User: Which surface of the transcription elongation factor GreA from Desulfotalea psychrophila does this 88-residue minibinder cover?

Target: MIDRIPMSVRGNKKLKEELLRLTRVERLDVVKAIEVAREHGDLKENAEYHAAKERQGMIEARIMDLKDKLGRAEVIDCLQVSCKRVVFGTVVVLLDLDTDEEVTYQLLGPEESEVKAGSISVLSPIGRSMLSKEEGDEVVTKTPGGTREFEVVEIKTGDFA

Starting binder: SRDQLEADYLEQLDEELQQAGGDTEYIIAQLSLLVMIFEVIVLDQEDFIAERKEAGEEVSEEMLASLEHIKGIIEEIKALIAEKKAEQ

This is the structural model for those sequences.
């Protein structure tokens, strides 16, 4: 297991906010739901009670998971970069050399990246292939579908949303 | 295009997990990747600092402390790599 996880300032803030919501709101709400379910008697109460207990278990598991991830996070400021090369937190515009289409990704930590939202884990194969590349450099990565080739078109500071 | 990259990423990650030869070799590979990631950050921060100094601008103590912190992380990870290699 990896002892240290790179994480952006924004991602760290979002996970901290989720932890606060879970501990201050959802944990308390589910305790109330369990109490109400116990008061309703026997016809519906077993299903309602068990559903509330399942939700409680999920909330507590997520709280523990967030505490672990936040405890292992190495928080990196993505706004103080030279943009001479691809580094954690930079936004990279790639030209797909097979399709001639541009794609844009921000390199972020594994716990905050979402490919559909335009970010890629720096630990992923394509993320690793981009590290240290400069504008004009070729990025080559192997996939099960074959070798993919890109050209780095532009490197920007990260505010991708 | 994004859907295809996502699919390729997931398939390749799955293959890498299945191809892990031994726990120690996999751990060393992951730690080495972290060293590379942080070393590129150090290089970029050193260039950023050099550019500010050339421009006659001050470099904050916070920026210098951040650089030293990351360098410390690199040394910790390198020590872990050496420890794991000694177990082979």
């Amino acid at each position: 297991m990896i002892d240290r996880i790179p994480m952006s300032v924004r991602g760290n803030k979002k996970l901290k906010e989720e932890l606060l919501r879970l501990t201050r709101v959802e944990r308390l709400d589910v305790v109330k739901a369990i109490e109400v379910a116990r008061e309703h008697g026997d016809l519906k109460e077993n299903a309602e009670y068990h559903a509330a207990k399942e939700r409680q278990g999920m909330i507590e598991a997520r709280i523990m998971d967030l505490k672990d991830k936040l405890g292992r996070a190495e928080v990196i400021d993505c706004l103080q970069v030279s943009c001479k090369r691809v580094v954690f937190g930079t936004v990279v515009v790639l030209l797909d050399l097979d399709t001639d289409e541009e794609v844009t990704y921000q390199l972020l930590g594994p716990e905050e990246s979402e490919v559909k939202a335009g970010s890629i884990s720096v630990l992923s194969p394509i993320g690793r292939s981009m590290l240290s590349k400069e504008e004009g450099d070729e990025v080559v990565t192997k996939t099960p579908g074959g070798t993919r080739e890109f050209e780095v078109v532009e490197i920007k500071t990260g505010d991708f949303a | 295009s994004r859907d295809q990259l996502e699919a390729d990423y997931l398939e390749q990650l799955d293959e890498e997990l299945q191809q892990a030869g031994g726990d120690t070799e996999y751990i060393i590979a992951q730690l080495s990747l972290l060293v590379m990631i942080f070393e590129v950050i150090v290089l970029d921060q050193e260039d950023f600092i050099a550019e500010r100094k050339e421009a006659g601008e001050e470099v904050s103590e916070e920026m210098l402390a951040s650089l030293e912190h990351i360098k410390g992380i690199i040394e910790e990870i390198k020590a872990l790599i050496a420890e794991k290699k000694a177990e082979q």

Expert: It covers a nonpolar patch formed by target I76, V87, F88, V122 and L123, bordered by charged residues such as R4, E74, K84, R85 and R128. Binder helix 3 lies across the patch, with helices 1, 2 and 4 touching the surface nearby. All structures and effects on binding here are a model's predictions, plausible perhaps, but not measured.

User: What happens with the binder edits E6→Y/V35→T/L43→K?

Expert: E6 in helix 1 rests against target V115 and K116. In helix 3, V35 has no lasting contact and L43 grazes target R85. The variant is predicted to be tolerated, without gain, so the start is kept. The binder sits differently, with K43 against target I2 and neither Y6 nor T35 engaged.

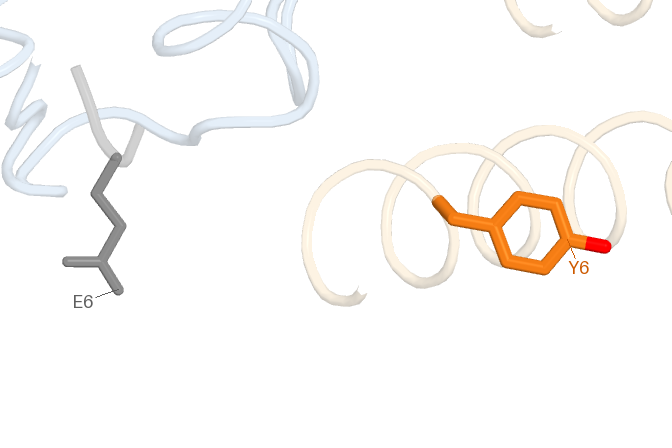
E6→Y, with the old binder overlaid on the new pose, the old side chain gray and the new orange; target residues, blue in close-ups, are too distant to draw. These views use one predicted model apiece and draw its polar contacts as dashes; the text counts only contacts that most of the models share.

User: And Y9→F/I73→K?

Expert: Y9 in helix 1 contacts target S124 and P125, and I73 in helix 4 contacts target E74. The pair is predicted to be damaging and is dropped. No reliable placement emerges, so contacts cannot explain the loss.

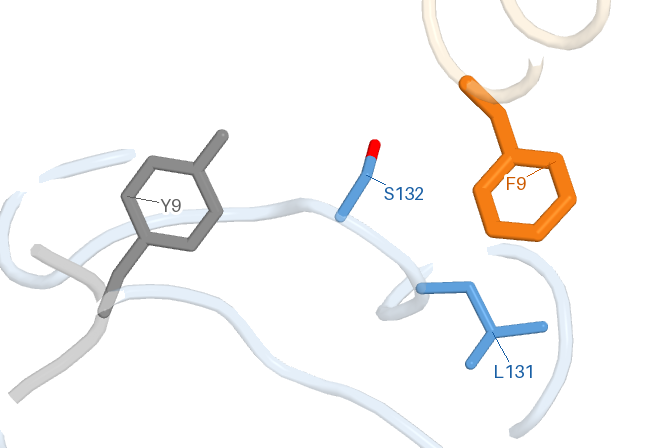
Y9→F near target L131 and S132, with the old binder overlaid on the new pose.

User: What about Q12→N/D44→N?

Expert: Q12 in helix 2 touches target P125 and hydrogen-bonds to the K142 backbone. D44 in helix 3 nestles against target V81, S82 and V87, bonding to the backbone and side chain of S82. This variant is predicted to stabilize the complex greatly and becomes the best design so far.

N12 leaves the interface, while N44 gives up only the side-chain bond. Binder D14 gains a salt bridge to target R128 and binder F48 reaches target V81, though helix 1 loses some contacts. That rearrangement may explain the gain, but neither edit can be credited alone.

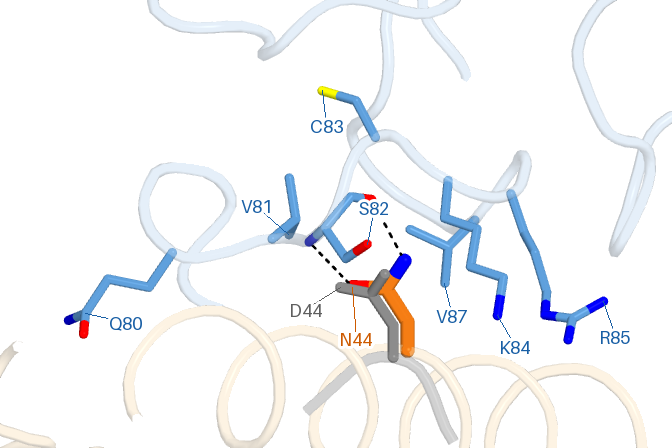
D44→N beside target V81, S82, R85 and V87.

User: How does R2→N/L34→W fare on that design?

Expert: R2 in helix 1 has no steady partner here, while L34 in helix 3 leans on target I5. The edits are predicted to be severely damaging and are discarded. The binder's position becomes uncertain. Tryptophan may be too bulky for this spot, though it is not tested alone.

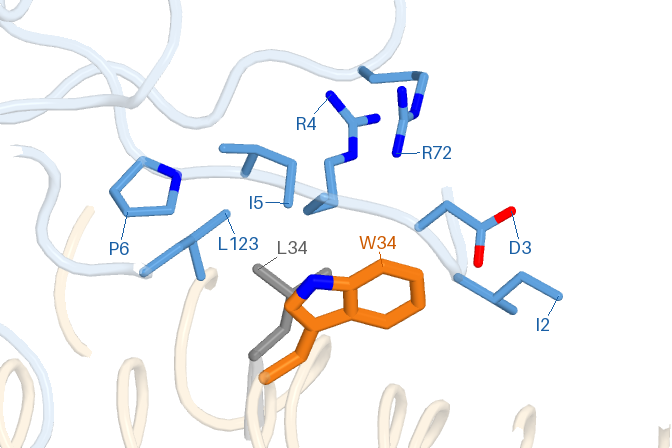
L34→W among target I2, R4, I5, P6 and L123.

User: What does E6→D/L10→A/L13→S do?

Expert: These positions run from helix 1 through a loop into helix 2, and none now holds the target. The variant is predicted to be advantageous and is carried forward. D6 hydrogen-bonds to target Y105 and touches V115, while A10 and S13 stay free. The new bond may help, as may removing two leucines that bury nothing against the target.

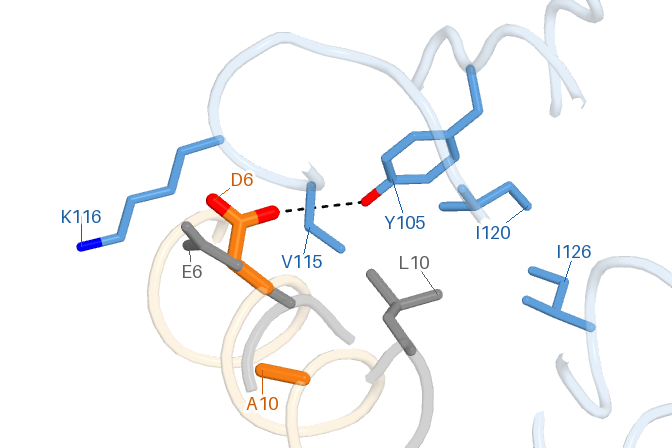
E6→D/L10→A with target Y105, V115, K116, I120 and I126.

User: And L5→M/N44→D?

Expert: L5 in helix 1 lies against target V103 and Y105, and N44 against target V81, S82 and V87. Together the edits are predicted to stabilize the complex, giving a new best design so far.

M5 makes no steady contact. D44 regains its bond to the target S82 side chain and forms a salt bridge with target R85, which binder V40 and L43 now also contact. An acid plausibly suits this basic loop, so the earlier gain may have come despite N44.

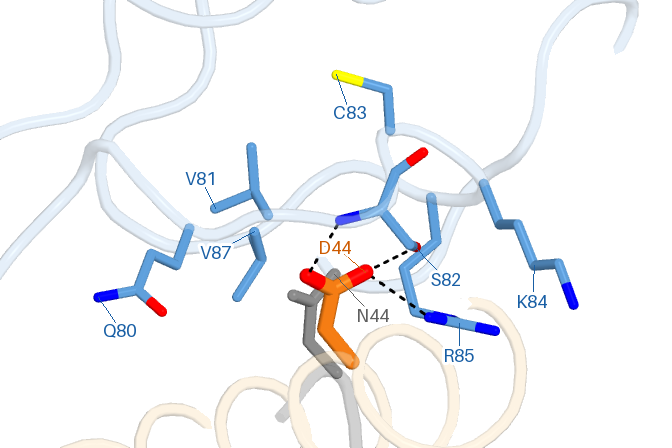
N44→D beside target V81, S82, K84, R85 and V87.

User: What follows from L33→R/I77→Y?

Expert: L33 in helix 3 covers target L123 and R128, and I77 in helix 4 brushes target R4. The variant is predicted to destabilize the complex and is set aside. The binder shifts, and R33 loses target L123 while bringing its positive charge near target R128. Repulsion may outweigh Y77's contact with target R4 and its bond to the target D3 backbone.

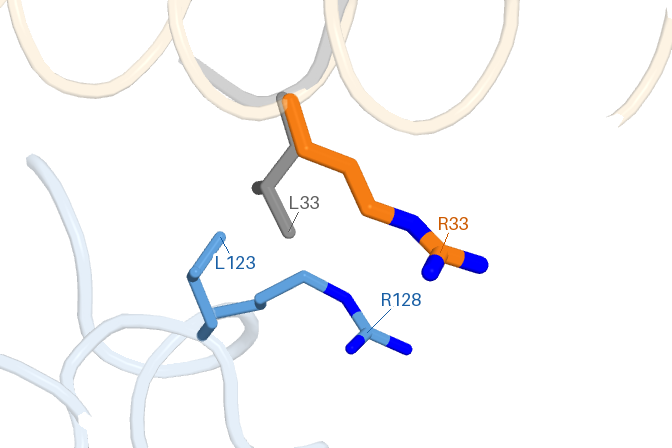
L33→R next to target L123 and R128.

User: How about M5→N/D47→Q?

Expert: M5 is unengaged, whereas D47 in helix 3 touches target K84 and pairs with R85. This is predicted to be highly damaging and is not kept. Q47 makes a hydrogen bond to target R85 in place of the salt bridge, and helix 3 slips off target R4, I5 and L123. The missing charge is the likelier cause.

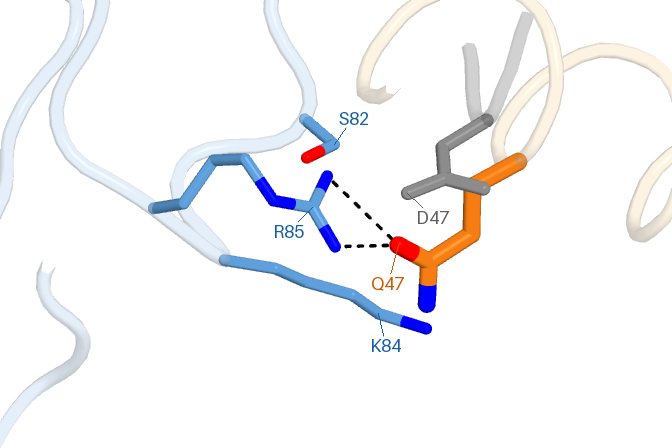
D47→Q with target S82, K84 and R85.

User: And M5→N/H69→E?

Expert: M5 again has no partner, and H69 in helix 4 hydrogen-bonds to target E74. The pair is predicted to be tolerated, leaving the best design so far unchanged. N5 stays free, and E69 sits near the like-charged target E74, perhaps offset by new helix 1 contacts. This strengthens the suspicion against D47→Q in the previous variant.

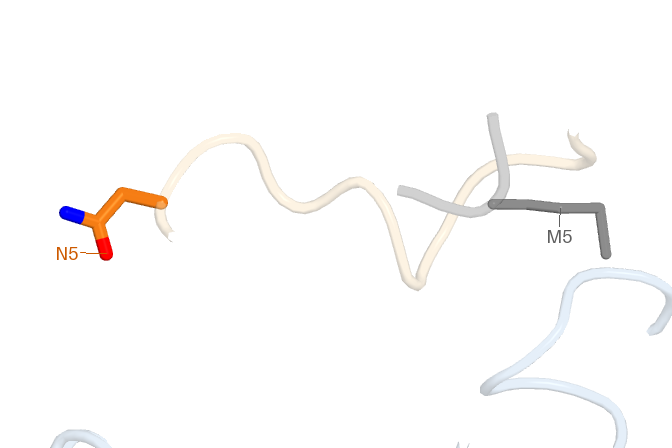
M5→N, with the old binder overlaid on the new pose and no target residue near enough to draw.

User: What about Y26→N/L43→K/I73→K?

Expert: Y26 in helix 3 makes no lasting contact, L43 rests on target R85, and I73 on target R4 and E74. The combination is predicted to be damaging and is dropped. N26 skims target M1, K43 puts like charge beside target R85, and K73 forms a salt bridge with target E74. That bridge apparently cannot make up for a shift that costs helix 3 its contacts with target R4, I5 and L123.

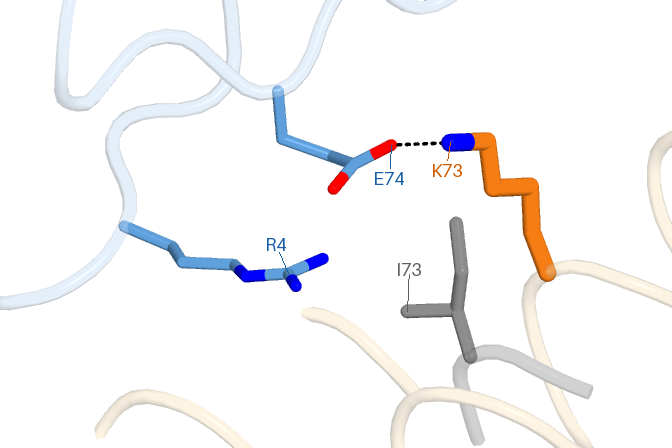
I73→K near target R4 and E74.

User: How does I37→V/H69→A compare?

Expert: I37 in helix 3 fits against target V122, L123 and L131, and H69 bonds to target E74. The edits are predicted to be tolerated but are not adopted. The smaller V37 keeps target V122 and L131, and A69 loses contact, suggesting that the histidine's bond is dispensable.

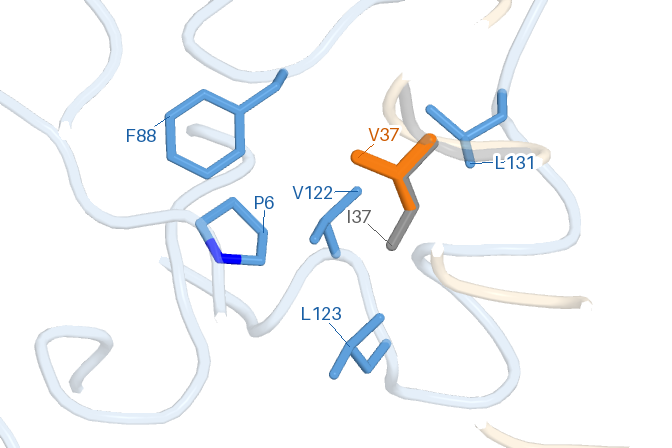
I37→V among target P6, F88, V122, L123 and L131.

User: And I27→L/L43→K?

Expert: I27 in helix 3 just reaches target I2, and L43 contacts target R85. This variant is predicted to be neutral, so nothing is carried forward. L27 settles against target I2, and K43 still lies along target R85 despite their like charges. Lysine here therefore seems an unlikely sole cause of the loss with Y26→N/L43→K/I73→K.

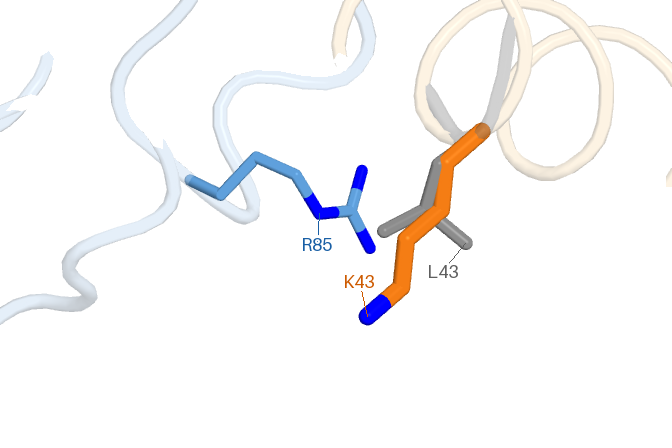
L43→K alongside target R85.

User: What happens with Y9→W/D47→Q?

Expert: Y9 now only grazes target T143, while D47 holds target K84 and R85. The pair is predicted to destabilize the complex sharply and is discarded. W9 contacts target T143 and P144, but Q47 again trades the salt bridge for a hydrogen bond, and helix 3 loses target I2, I5 and L123. The repeated pattern points to the lost charge.

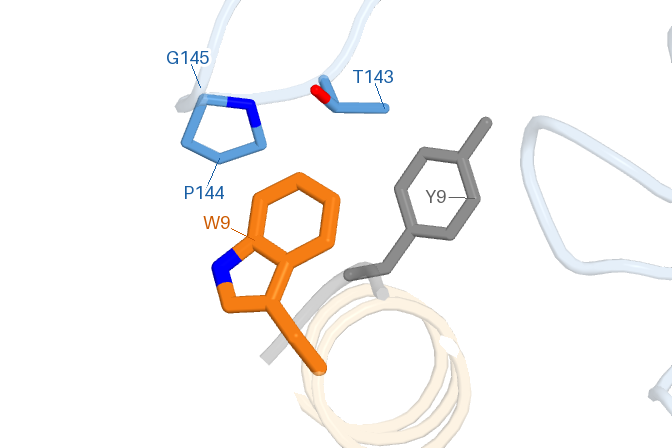
Y9→W by target T143, P144 and G145, with the old binder overlaid on the new pose.

User: What about I27→G/Q30→P/D47→Q?

Expert: Along helix 3, I27 lightly touches target I2, Q30 rests on it, and D47 engages target K84 and R85. These edits are predicted to be damaging and are not kept. The binder moves, G27 and P30 make no steady contact, and Q47 touches target S82 and K84 without bonding to R85. Glycine and proline may also weaken the helix.

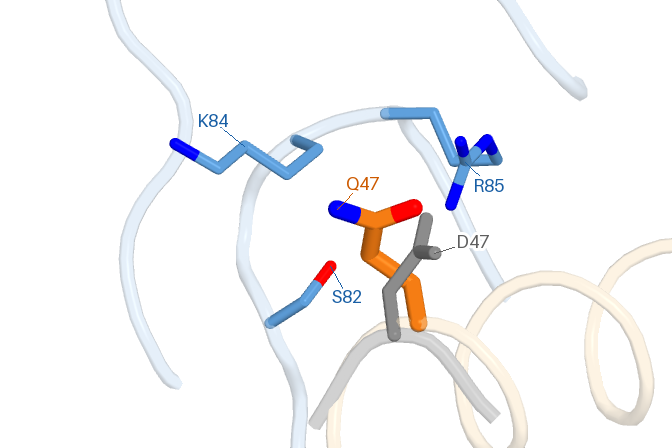
D47→Q near target S82, K84 and R85.

User: And S1→I/R2→L?

Expert: Neither residue at the binder's N terminus has a steady partner. The variant is predicted to be tolerated, and the best design so far stands. I1 stays free, while L2 meets target Y105, V115, K116 and G118. Extra contact at this edge seems to add little.

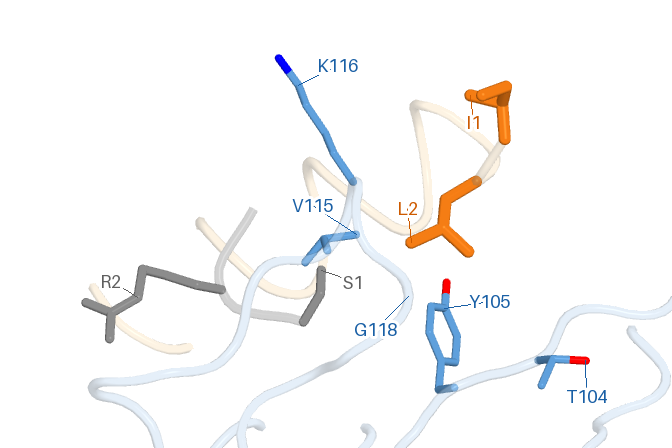
S1→I/R2→L with target Y105, V115, K116 and G118, the old binder overlaid on the new pose.

User: What does F38→Y/H69→Y do?

Expert: F38 in helix 3 sits against target R4, P6 and E74, and H69 bonds to that same glutamate. The edits are predicted to destabilize the complex and are dropped. Y38 hydrogen-bonds to target E74 and touches I76 but leaves R4 and P6, while Y69 is unengaged. Accommodating the added hydroxyl may displace helix 3, which also loses target I2, I5 and L123.

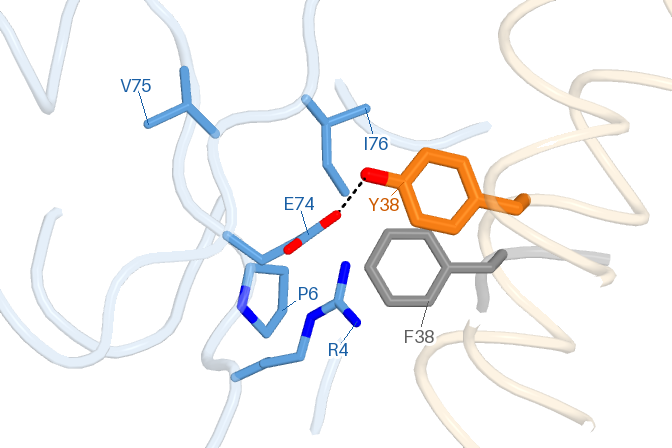
F38→Y among target R4, P6, E74 and I76.

User: How about L31→V/L34→Q/D44→W?

Expert: In helix 3, L31 brushes target I2, L34 contacts target I5, and D44 bonds to target S82 and R85. The variant is predicted to be severely damaging and is rejected. No dependable pose is found. Tryptophan cannot reproduce aspartate's bonds and glutamine makes a nonpolar contact polar, so either could contribute.

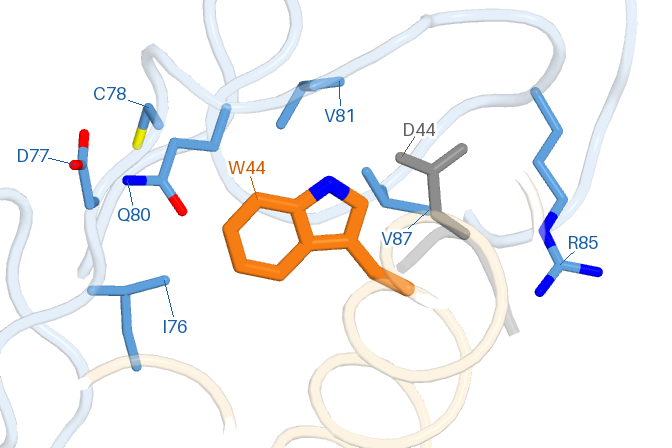
D44→W with target I76, Q80, V81, R85 and V87.

User: And R2→K/Y9→F/I37→V?

Expert: R2 is free, Y9 skims target T143, and I37 contacts target V122, L123 and L131. The set is predicted to be tolerated, without displacing the best design so far. K2 grazes target E101 and V103, F9 lies against target Y105, I126, T143 and F150, and V37 again keeps target V122 and L131. Tolerance of F9 hints that I73→K drove the loss with Y9→F/I73→K, although the background differs.

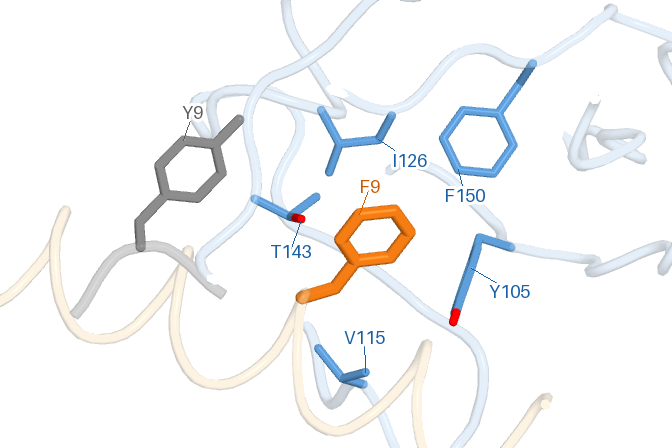
Y9→F among target Y105, I126, T143 and F150, with the old binder overlaid on the new pose.

User: Which design is best overall, and what does this target want?

Expert: The best carries L5→M/E6→D/L10→A/Q12→N/L13→S, with D44 as in the start. Its interface is confidently modelled, and the edits together are predicted to stabilize the complex greatly relative to the start.

Final binder: SRDQMDADYAENSDEELQQAGGDTEYIIAQLSLLVMIFEVIVLDQEDFIAERKEAGEEVSEEMLASLEHIKGIIEEIKALIAEKKAEQ

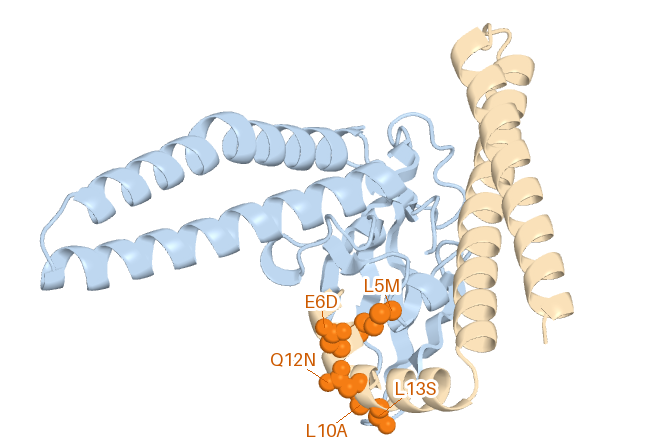
The whole final complex, with the target pale blue, the binder pale orange and side chains that differ from the start as orange spheres.

Although the retained edits lie in and between helices 1 and 2, contacts explain their benefit poorly, and helix 3 carries most of the interface. The predictions favor a nonpolar face there: L33 on target L123 and R128, L34 on target I5, isoleucine or valine at 37 on target V122 and L131, and F38 on target R4, P6 and E74. Binder V40, I41 and F48 extend that face but are never varied.

Toward the target's S82 to R85 loop, the predictions favor aspartates at binder positions 44 and 47, with binder E51 pairing with target K84. In helix 4 they favor keeping nonpolar I73, while position 69 appears more permissive. Judging from combined edits, they disfavor neutralizing D47, positive charge at 33 or 73, tryptophan at 34 or 44, polar groups at 34 or 38, and helix-breaking residues in helix 3.